The target is a peptidase inhibitor family I36 protein from Agromyces, possibly a single domain of it.

Target sequence: MQVRINQVLSEFPGGIQTAANEVSWGNGDVVLTIADPNSPSALSIGGCATGAHCVFSASNLTGSMMTFNSCATQSVAPLGAAVRSIANARSSVAVRAYNDLGALGSVTANSWANTSWATTKVGC

Starting antibody Fv, with the heavy chain (HC) and light chain (LC) each numbered sequentially: VH: QVQLQQSGPELVKPGVSVKISCKASGYTIRTSFLYWVKQRPGQGLEWIGWIIAGYRLIKYNEKFKGKATLTADTSSSTASMQLSSLTSEDSAVYFCARDEDQEESYWGQGTSVTVSS VL: DIVLTQSPASLAVSLGQRATISCRASESLYSADELIMNWYQQKPGQPPKLLIYRGSNLSSGIPARFSGSGSRTDFTLTINPVEADDVATYYCQQTKNETVTFGSGTKLEIK

Predicted structure:
Amino acid sequence: MQVRINQVLSEFPGGIQTAANEVSWGNGDVVLTIADPNSPSALSIGGCATGAHCVFSASNLTGSMMTFNSCATQSVAPLGAAVRSIANARSSVAVRAYNDLGALGSVTANSWANTSWATTKVGC
Amino acid sequence: QVQLQQSGPELVKPGVSVKISCKASGYTIRTSFLYWVKQRPGQGLEWIGWIIAGYRLIKYNEKFKGKATLTADTSSSTASMQLSSLTSEDSAVYFCARDEDQEESYWGQGTSVTVSS
Amino acid sequence: DIVLTQSPASLAVSLGQRATISCRASESLYSADELIMNWYQQKPGQPPKLLIYRGSNLSSGIPARFSGSGSRTDFTLTINPVEADDVATYYCQQTKNETVTFGSGTKLEIK
């Protein structure tokens, strides 16, 4: 766990470790939560906080998670794995997925999807 | 600044394999797209495939499945393409390329492969 | 697979005149409300160079005499006025559905 946290902090500057399995950027604007079998998960859409959108390293909203509190288009690189599911816990806007080749598609408000897209950024 | 430096020209006989390298600087190949393009003499551009090394994600143009194999070494910032079972149809210039949010495009200088008996 | 039909295959234009190059896609090039269609210039012995991204936006350092227009399936690259430095082959490109397709190219020559 701590080895992976230290790698994330080194590779992605400006992060602050906020829990044993958690790194935050921009005062909680973006949060990485690394999967920890000893940590309980109790959130509105598969662990994604209400009012945010999230990406997951495994299907069905499982694995490590990144939480995005703003709609700015931002990198998913700290996840450290391909995005396999996306949750949109926002009430009124779609969340869009991108890569360097362009926009891939979207997830509607209050919804989630499994994905095979090669997602590198998300926004709304 | 992003730069892509490709390996030198190859003159080879039919039936062998060749490996072309593309060394990246100014960005990380671990979490970014890098794609390969073929251009035969006097002809257009054909996409071969792309790779995101750190996610172990690769997509091939169906035409090049079984012909091209994409790999990358993130520690050396080098992407590679192996072309197998070469024929005269594989004689071309091969480019590596990276787009930055579609707004900028960076291309290697090209690697000439000539397959002759 | 998305097919890009580019026309004409070659074009001869006098210096100072307008060149118009067309590209037609077999389906809409909108993806999540973003147009993902680009134009490239390639001179002999050089790699392709991005001119226009997302249908109409000039890439960095590209002169304003290049312009892109069109929507959904029908796109145009315009060069006005044509200069000697514009002798090249021009390609449209799409990147929808995580695939890359180029048009067959239009060779521009000075008359």
């Amino acid at each position: 766990m701590q080895v992976r946290i230290n790698q994330v902090l080194s590779e992605f500057p400006g992060g602050i470790q906020t829990a044993a399995n958690e790194v935050s950027w921009g005062n909680g604007d973006v949060v990485l939560t690394i999967a920890d079998p000893n940590s309980p998960s109790a959130l509105s859409i598969g662990g994604c906080a209400t009012g945010a959108h999230c990406v997951f390293s495994a299907s069905n909203l499982t694995g490590s998670m990144m939480t995005f509190n703003s709609c700015a288009t931002q990198s998913v690189a700290p996840l450290g794995a391909a995005v396999r599911s996306i949750a949109n816990a926002r009430s009124s806007v779609a969340v869009r997925a991108y890569n360097d080749l362009g926009a891939l598609g979207s997830v509607t408000a209050n919804s989630w999807a499994n994905t095979s897209w090669a997602t590198t950024k998300v926004g709304c | 600044q992003v730069q892509l430096q490709q390996s030198g020209p190859e003159l080879v006989k039919p039936g062998v394999s060749v490996k072309i390298s593309c060394k990246a600087s100014g960005y990380t190949i671990r979490t970014s797209f890098l794609y390969w393009v073929k251009q035969r003499p006097g002809q257009g551009l054909e996409w071969i495939g792309w790779i995101i090394a750190g996610y172990r994600l690769i997509k091939y143009n169906e035409k090049f499945k079984g012909k091209a194999t994409l790999t990358a070494d993130t520690s050396s910032s080098t992407a590679s393409m192996q072309l197998s079972s070469l024929t005269s149809e594989d004689s071309a210039v091969y480019f590596c390329a990276r787009d930055e949010d579609q707004e900028e495009s960076y291309w290697g200088q090209g690697t000439s492969v000539t397959v002759s008996s | 697979d998305i097919v890009l039909t580019q026309s004409p295959a070659s074009l001869a234009v006098s210096l100072g005149q307008r060149a118009t190059i067309s590209c037609r896609a077999s389906e809409s090039l909108y993806s999540a409300d973003e147009l993902i269609m680009n134009w490239y210039q390639q001179k002999p012995g050089q790699p392709p160079k991005l001119l226009i991204y997302r249908g109409s936006n000039l890439s960095s350092g590209i002169p304003a005499r290049f312009s892109g227009s069109g929507s959904r399936t029908d796109f145009t690259l315009t060069i006005n006025p044509v200069e000697a430095d514009d002798v090249a082959t021009y390609y449209c490109q799409q990147t929808k559905n995580e695939t890359v397709t180029f048009g067959s190219g239009t060779k521009l020559e000075i008359k």

All structures and binding outcomes here come from computation, not experiment.

If you try LC E98I, what outcome would you anticipate? A steep decline in predicted binding. LC Glu98 hydrogen-bonds to the target's Asn99 and Ala118 backbone while lying against Leu104 and Trp117. With isoleucine, no reliable pose emerges, so we can only infer that a hydrocarbon side chain cannot replace those polar links.

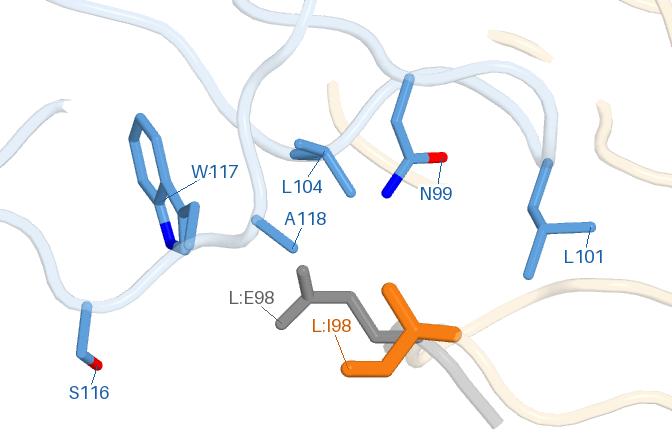
LC E98I near target Asn99, Leu104, Trp117 and Ala118, with the old side chain gray, the new one orange and target residues blue. The close-ups each come from a single predicted structure, whose polar contacts are dashed; only those that persist from model to model count as bonds in the text.

What is the verdict on HC D99R + LC A32L? Beneficial, by prediction. HC Asp99 only grazes the target's Asp100 and Leu101, whereas arginine rests against Asp100, bringing opposite charges together. LC Ala32 touches only target Gly105, while leucine also reaches Arg96 and Ser106. Better charge matching and fuller coverage are both plausible causes, and we cannot separate them. This design becomes the parent sequence, the base for further mutations.

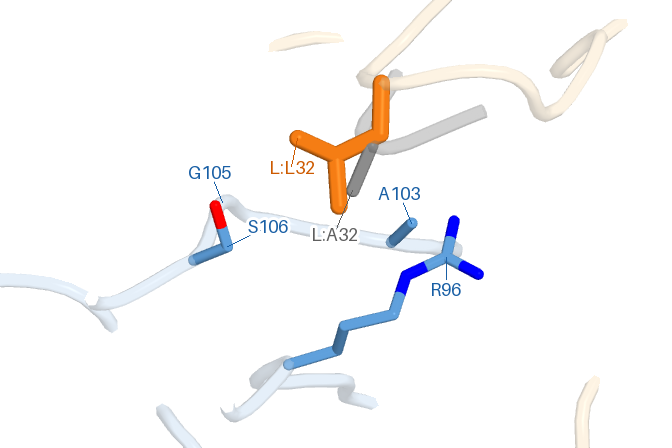
LC A32L beside target Arg96, Gly105 and Ser106.

Does HC Y55R + HC L57I give the target a stronger partner than the parent sequence? No, the model expects a weaker one. HC Tyr55 lies against target Ala81 and Ala82. Arginine hydrogen-bonds to the backbone of Val76, Ala81 and Thr119 but leaves Ala82, while HC Ile57 keeps leucine's contacts with Ala82 and Ala118. Burying a charge on this greasy patch may cost more than the new bonds repay, though either mutation could be responsible. Neither is kept.

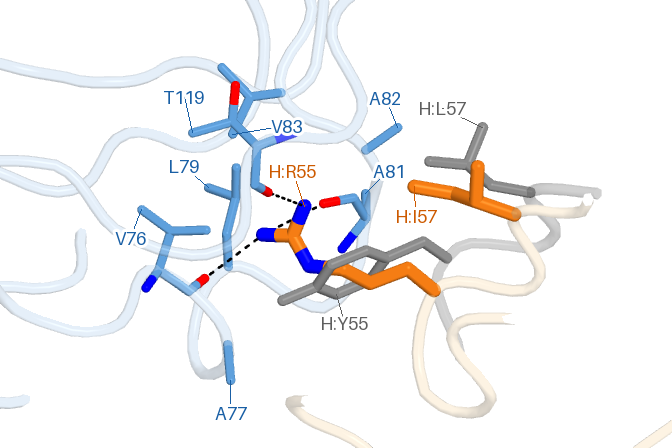
HC Y55R + HC L57I near target Val76, Ala81, Ala82 and Thr119.

What would you expect from LC I36Q? Essentially no change in predicted binding. LC Ile36 touches target Gly102 and Ala103, and glutamine retains only Gly102. The position apparently tolerates a polar side chain, but the parent sequence stays.

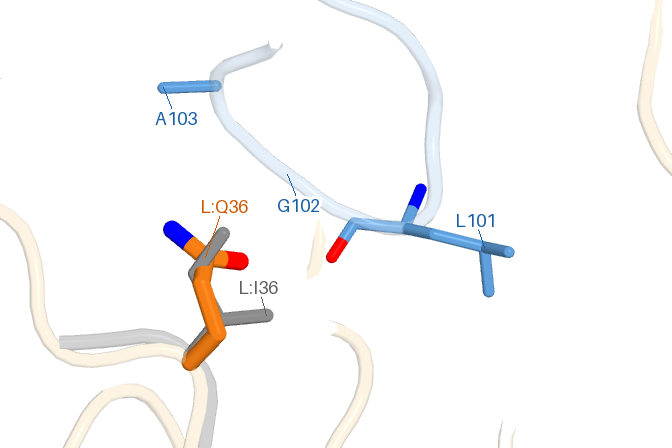
LC I36Q beside target Gly102 and Ala103.

How should we judge LC T95F? Strongly detrimental in the model. LC Thr95 both touches target Leu101 and hydrogen-bonds to its backbone. Phenylalanine touches Leu101 and Gly102 but has no hydroxyl to make that bond. Extra surface seems a poor trade for it, and threonine remains.

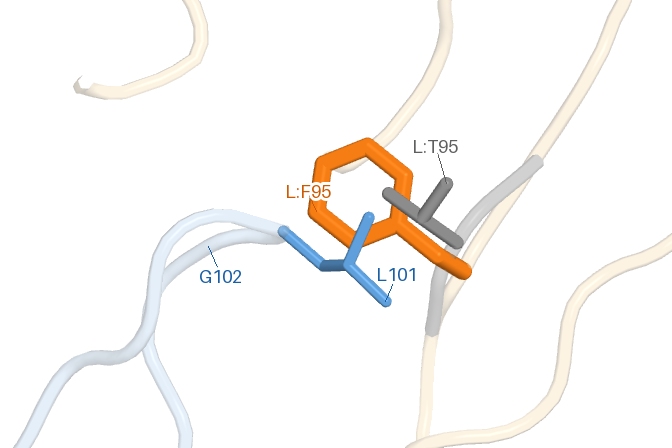
LC T95F beside target Leu101 and Gly102.

Would HC R30S + LC T95I make a stronger partner? No, a far weaker one is predicted. HC Arg30 forms a salt bridge with target Glu11, which serine scarcely reaches. LC Ile95 is branched like threonine and still touches target Leu101, yet the backbone hydrogen bond is gone again. Either loss could contribute, and both mutations are dropped.

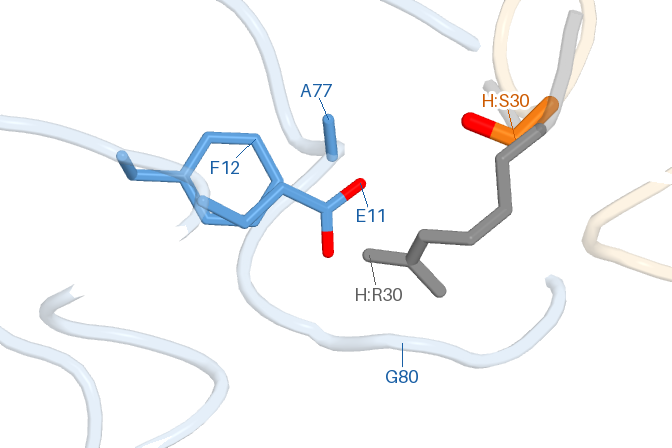
HC R30S near target Glu11, Phe12 and Ala77.

And if you try LC D33S + LC T95I? A large decline in computed binding. LC Asp33 forms a salt bridge with target Arg96, whereas serine makes no lasting contact. LC Ile95 again meets target Leu101 without the hydrogen bond. Every replacement of LC Thr95 loses that bond and fares badly, which points to the hydroxyl and leaves the value of the salt bridges uncertain. The parent sequence stands.

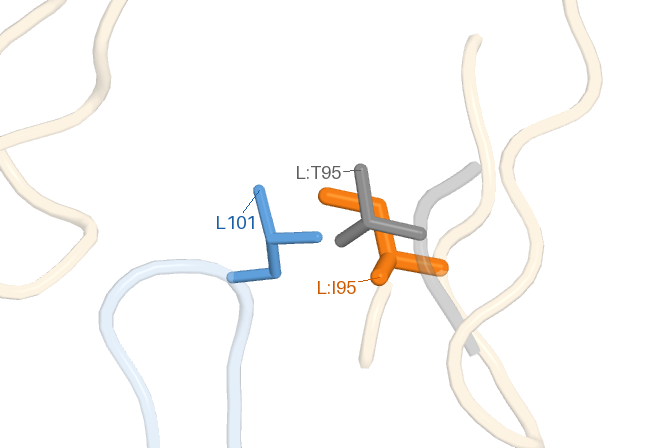
LC T95I beside target Leu101.

What is your verdict on HC D101H + LC E34K? Detrimental, the model says. Histidine removes HC Asp101's like-charge encounter with target Asp100, but reduces its salt bridge with Lys121 to a hydrogen bond. LC Glu34 touches target Ala103 and hydrogen-bonds to its backbone, while lysine holds no stable contact. The neighboring bridge from LC Asp33 to target Arg96 also disappears. These losses probably outweigh any relief from repulsion, though the blame cannot be divided. We keep both acids.

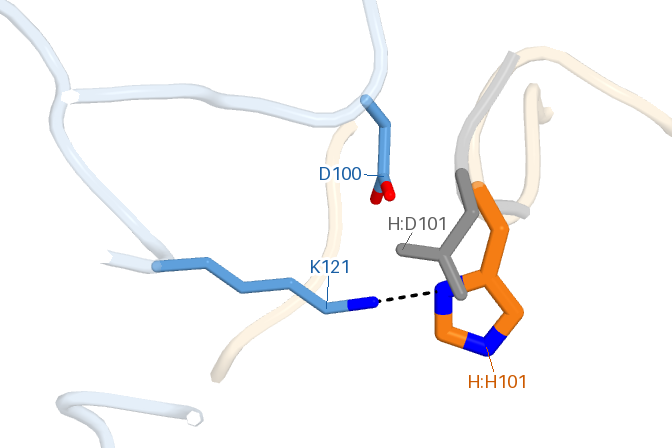
HC D101H beside target Asp100 and Lys121.

Does the target get a stronger partner from HC F33Y? No, a weaker one by prediction. HC Phe33 sits against target Asn99, Leu101 and Ala118. Tyrosine adds a hydrogen bond to Asn99 and touches Asp100, but gives up Ala118, and LC Glu98 loses its own bond to target Asn99. The added hydroxyl may be awkward to accommodate here, so this round changes nothing.

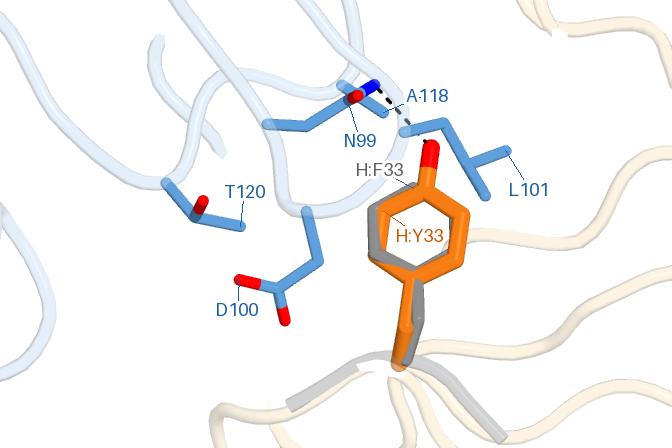
HC F33Y among target Asn99, Asp100, Leu101 and Ala118.

What do you anticipate for HC G54L + LC L32Y? Essentially unchanged binding in the model. HC Gly54 just brushes target Gly80, while leucine settles against Ala77 and Gly80. LC Tyr32 keeps leucine's contacts with target Arg96, Gly105 and Ser106 and adds a hydrogen bond to Ser106. However, HC Asp101 and HC Gln102 lose their backbone bonds to target Asp100, so gains and losses may cancel. The pair is not adopted.

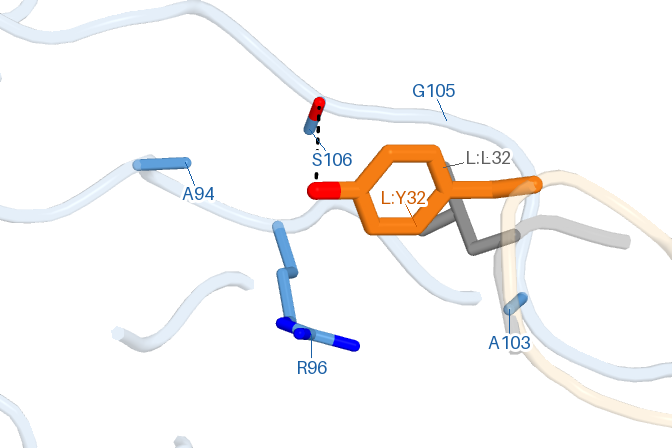
LC L32Y beside target Arg96, Gly105 and Ser106.

Where do you come down on HC F33L + HC G54N? Neutral, as computed. HC Leu33 keeps target Leu101 but gives up the ring's contacts with Asn99 and Ala118. HC Asn54 skims target Ala77 and Gly80, adding little over glycine. Either both mutations matter little or they offset each other. The parent sequence holds.

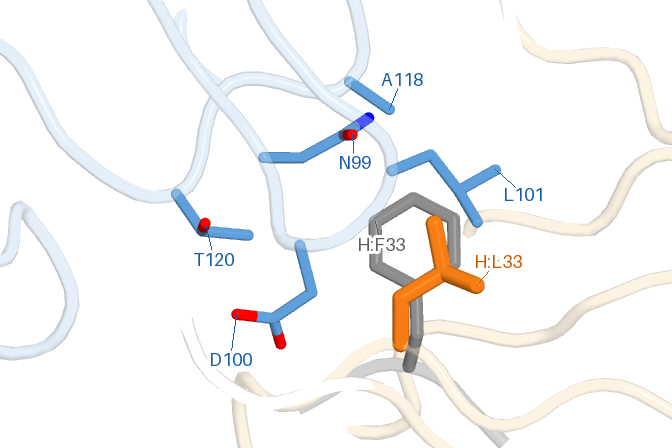
HC F33L near target Asn99, Leu101 and Ala118.

Does HC F33L alone yield a stronger partner? Yes, a stronger one is predicted, and it becomes the parent sequence. Leucine again keeps only target Leu101, which LC Val100 now touches too. LC Glu98 loses its bond to target Asn99, so that bond appears dispensable. The contacts do not readily explain the gain, but a smaller nonpolar side chain may fit better than either aromatic ring. The comparison also suggests that HC G54N cancels the benefit in the previous round.

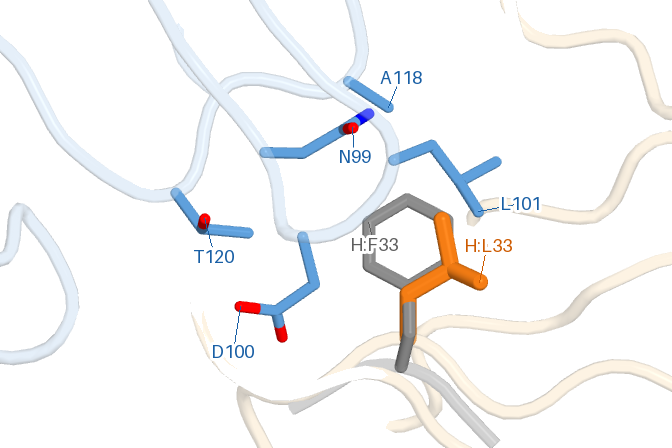
HC F33L with target Asn99, Asp100, Leu101 and Ala118.

If you put in HC T31Y, what follows? Essentially no change in expected binding. HC Thr31 touches target Ala77, and tyrosine extends to Phe12 as well. The added aromatic contact seems to contribute little, and threonine stays.

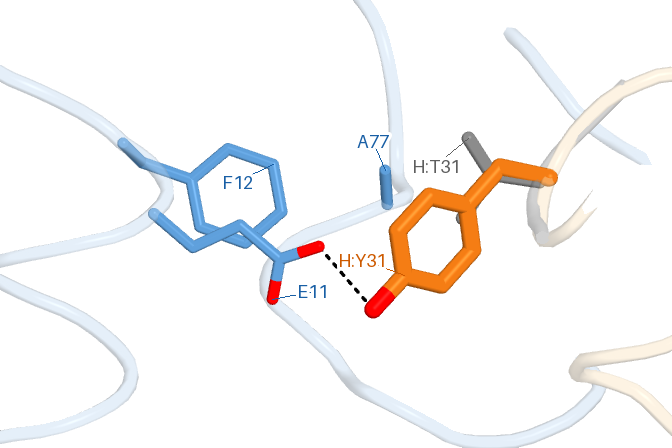
HC T31Y beside target Phe12 and Ala77.

What is the call on LC V100I? Neutral in the prediction. Valine and isoleucine both lie against target Leu101, and the extra carbon finds no new partner. Either branched side chain appears adequate, so the parent sequence keeps valine.

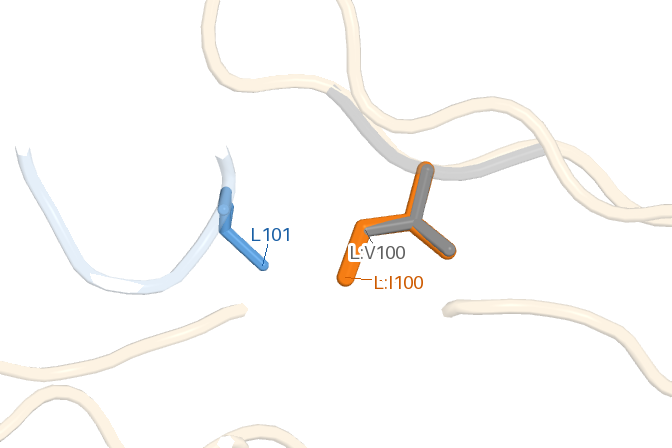
LC V100I beside target Leu101.

Would HC Y55F give the target a stronger partner? No, an equivalent one, according to the model. Phenylalanine keeps tyrosine's contacts with target Ala81 and Ala82 and adds Val76 and Gly80. The hydroxyl appears unnecessary on this nonpolar patch, but removing it brings no clear gain, and tyrosine is retained.

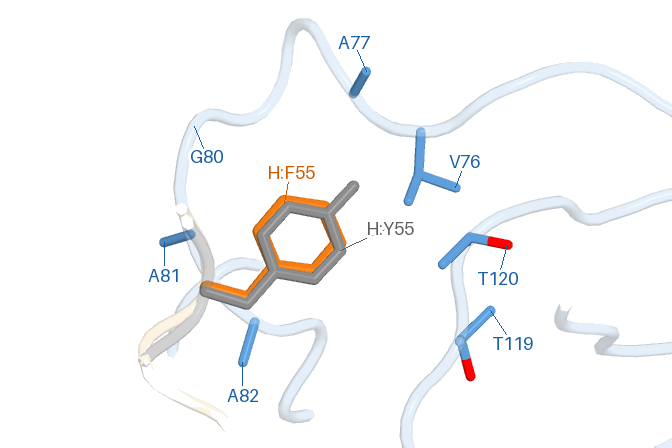
HC Y55F near target Val76, Gly80, Ala81 and Ala82.

The best design overall carries HC F33L + HC D99R + LC A32L. Its interface is modelled with confidence, and its predicted binding is far better than the starting antibody's.

Final sequence: VH: QVQLQQSGPELVKPGVSVKISCKASGYTIRTSLLYWVKQRPGQGLEWIGWIIAGYRLIKYNEKFKGKATLTADTSSSTASMQLSSLTSEDSAVYFCARREDQEESYWGQGTSVTVSS VL: DIVLTQSPASLAVSLGQRATISCRASESLYSLDELIMNWYQQKPGQPPKLLIYRGSNLSSGIPARFSGSGSRTDFTLTINPVEADDVATYYCQQTKNETVTFGSGTKLEIK

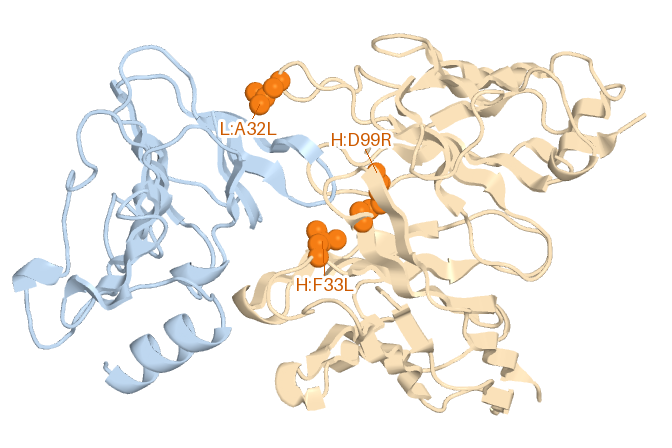
The final complex, with the target pale blue, the binder pale orange and the side chains that differ from the start as orange spheres.

So what does this target want? The predictions favor a binder that grips the stretch from Asp100 to Ala103 through backbone hydrogen bonds and surrounds Leu101 with modest nonpolar side chains. That means the small hydroxyl-bearing threonine at LC 95, leucine rather than a ring at HC 33, and valine or isoleucine at LC 100. They also favor glutamate at LC 98, which bonds to the target's Ala118 backbone beside Leu104 and Trp117.

Supported only as a pair are HC Arg99 against target Asp100 and LC Leu32 across target Arg96, Gly105 and Ser106. The salt bridges from HC Arg30, HC Asp101 and LC Asp33 to target Glu11, Lys121 and Arg96, respectively, look worth keeping, as does LC Glu34 at target Ala103, though none is tested alone. An uncharged ring at HC 55 suits the target's Ala81 and Ala82, while HC 31 and LC 36 allow some freedom.

Above all, the predictions argue against hydrophobic replacements at LC 95 and LC 98, and against assuming that an extra contact or hydrogen bond makes a better design.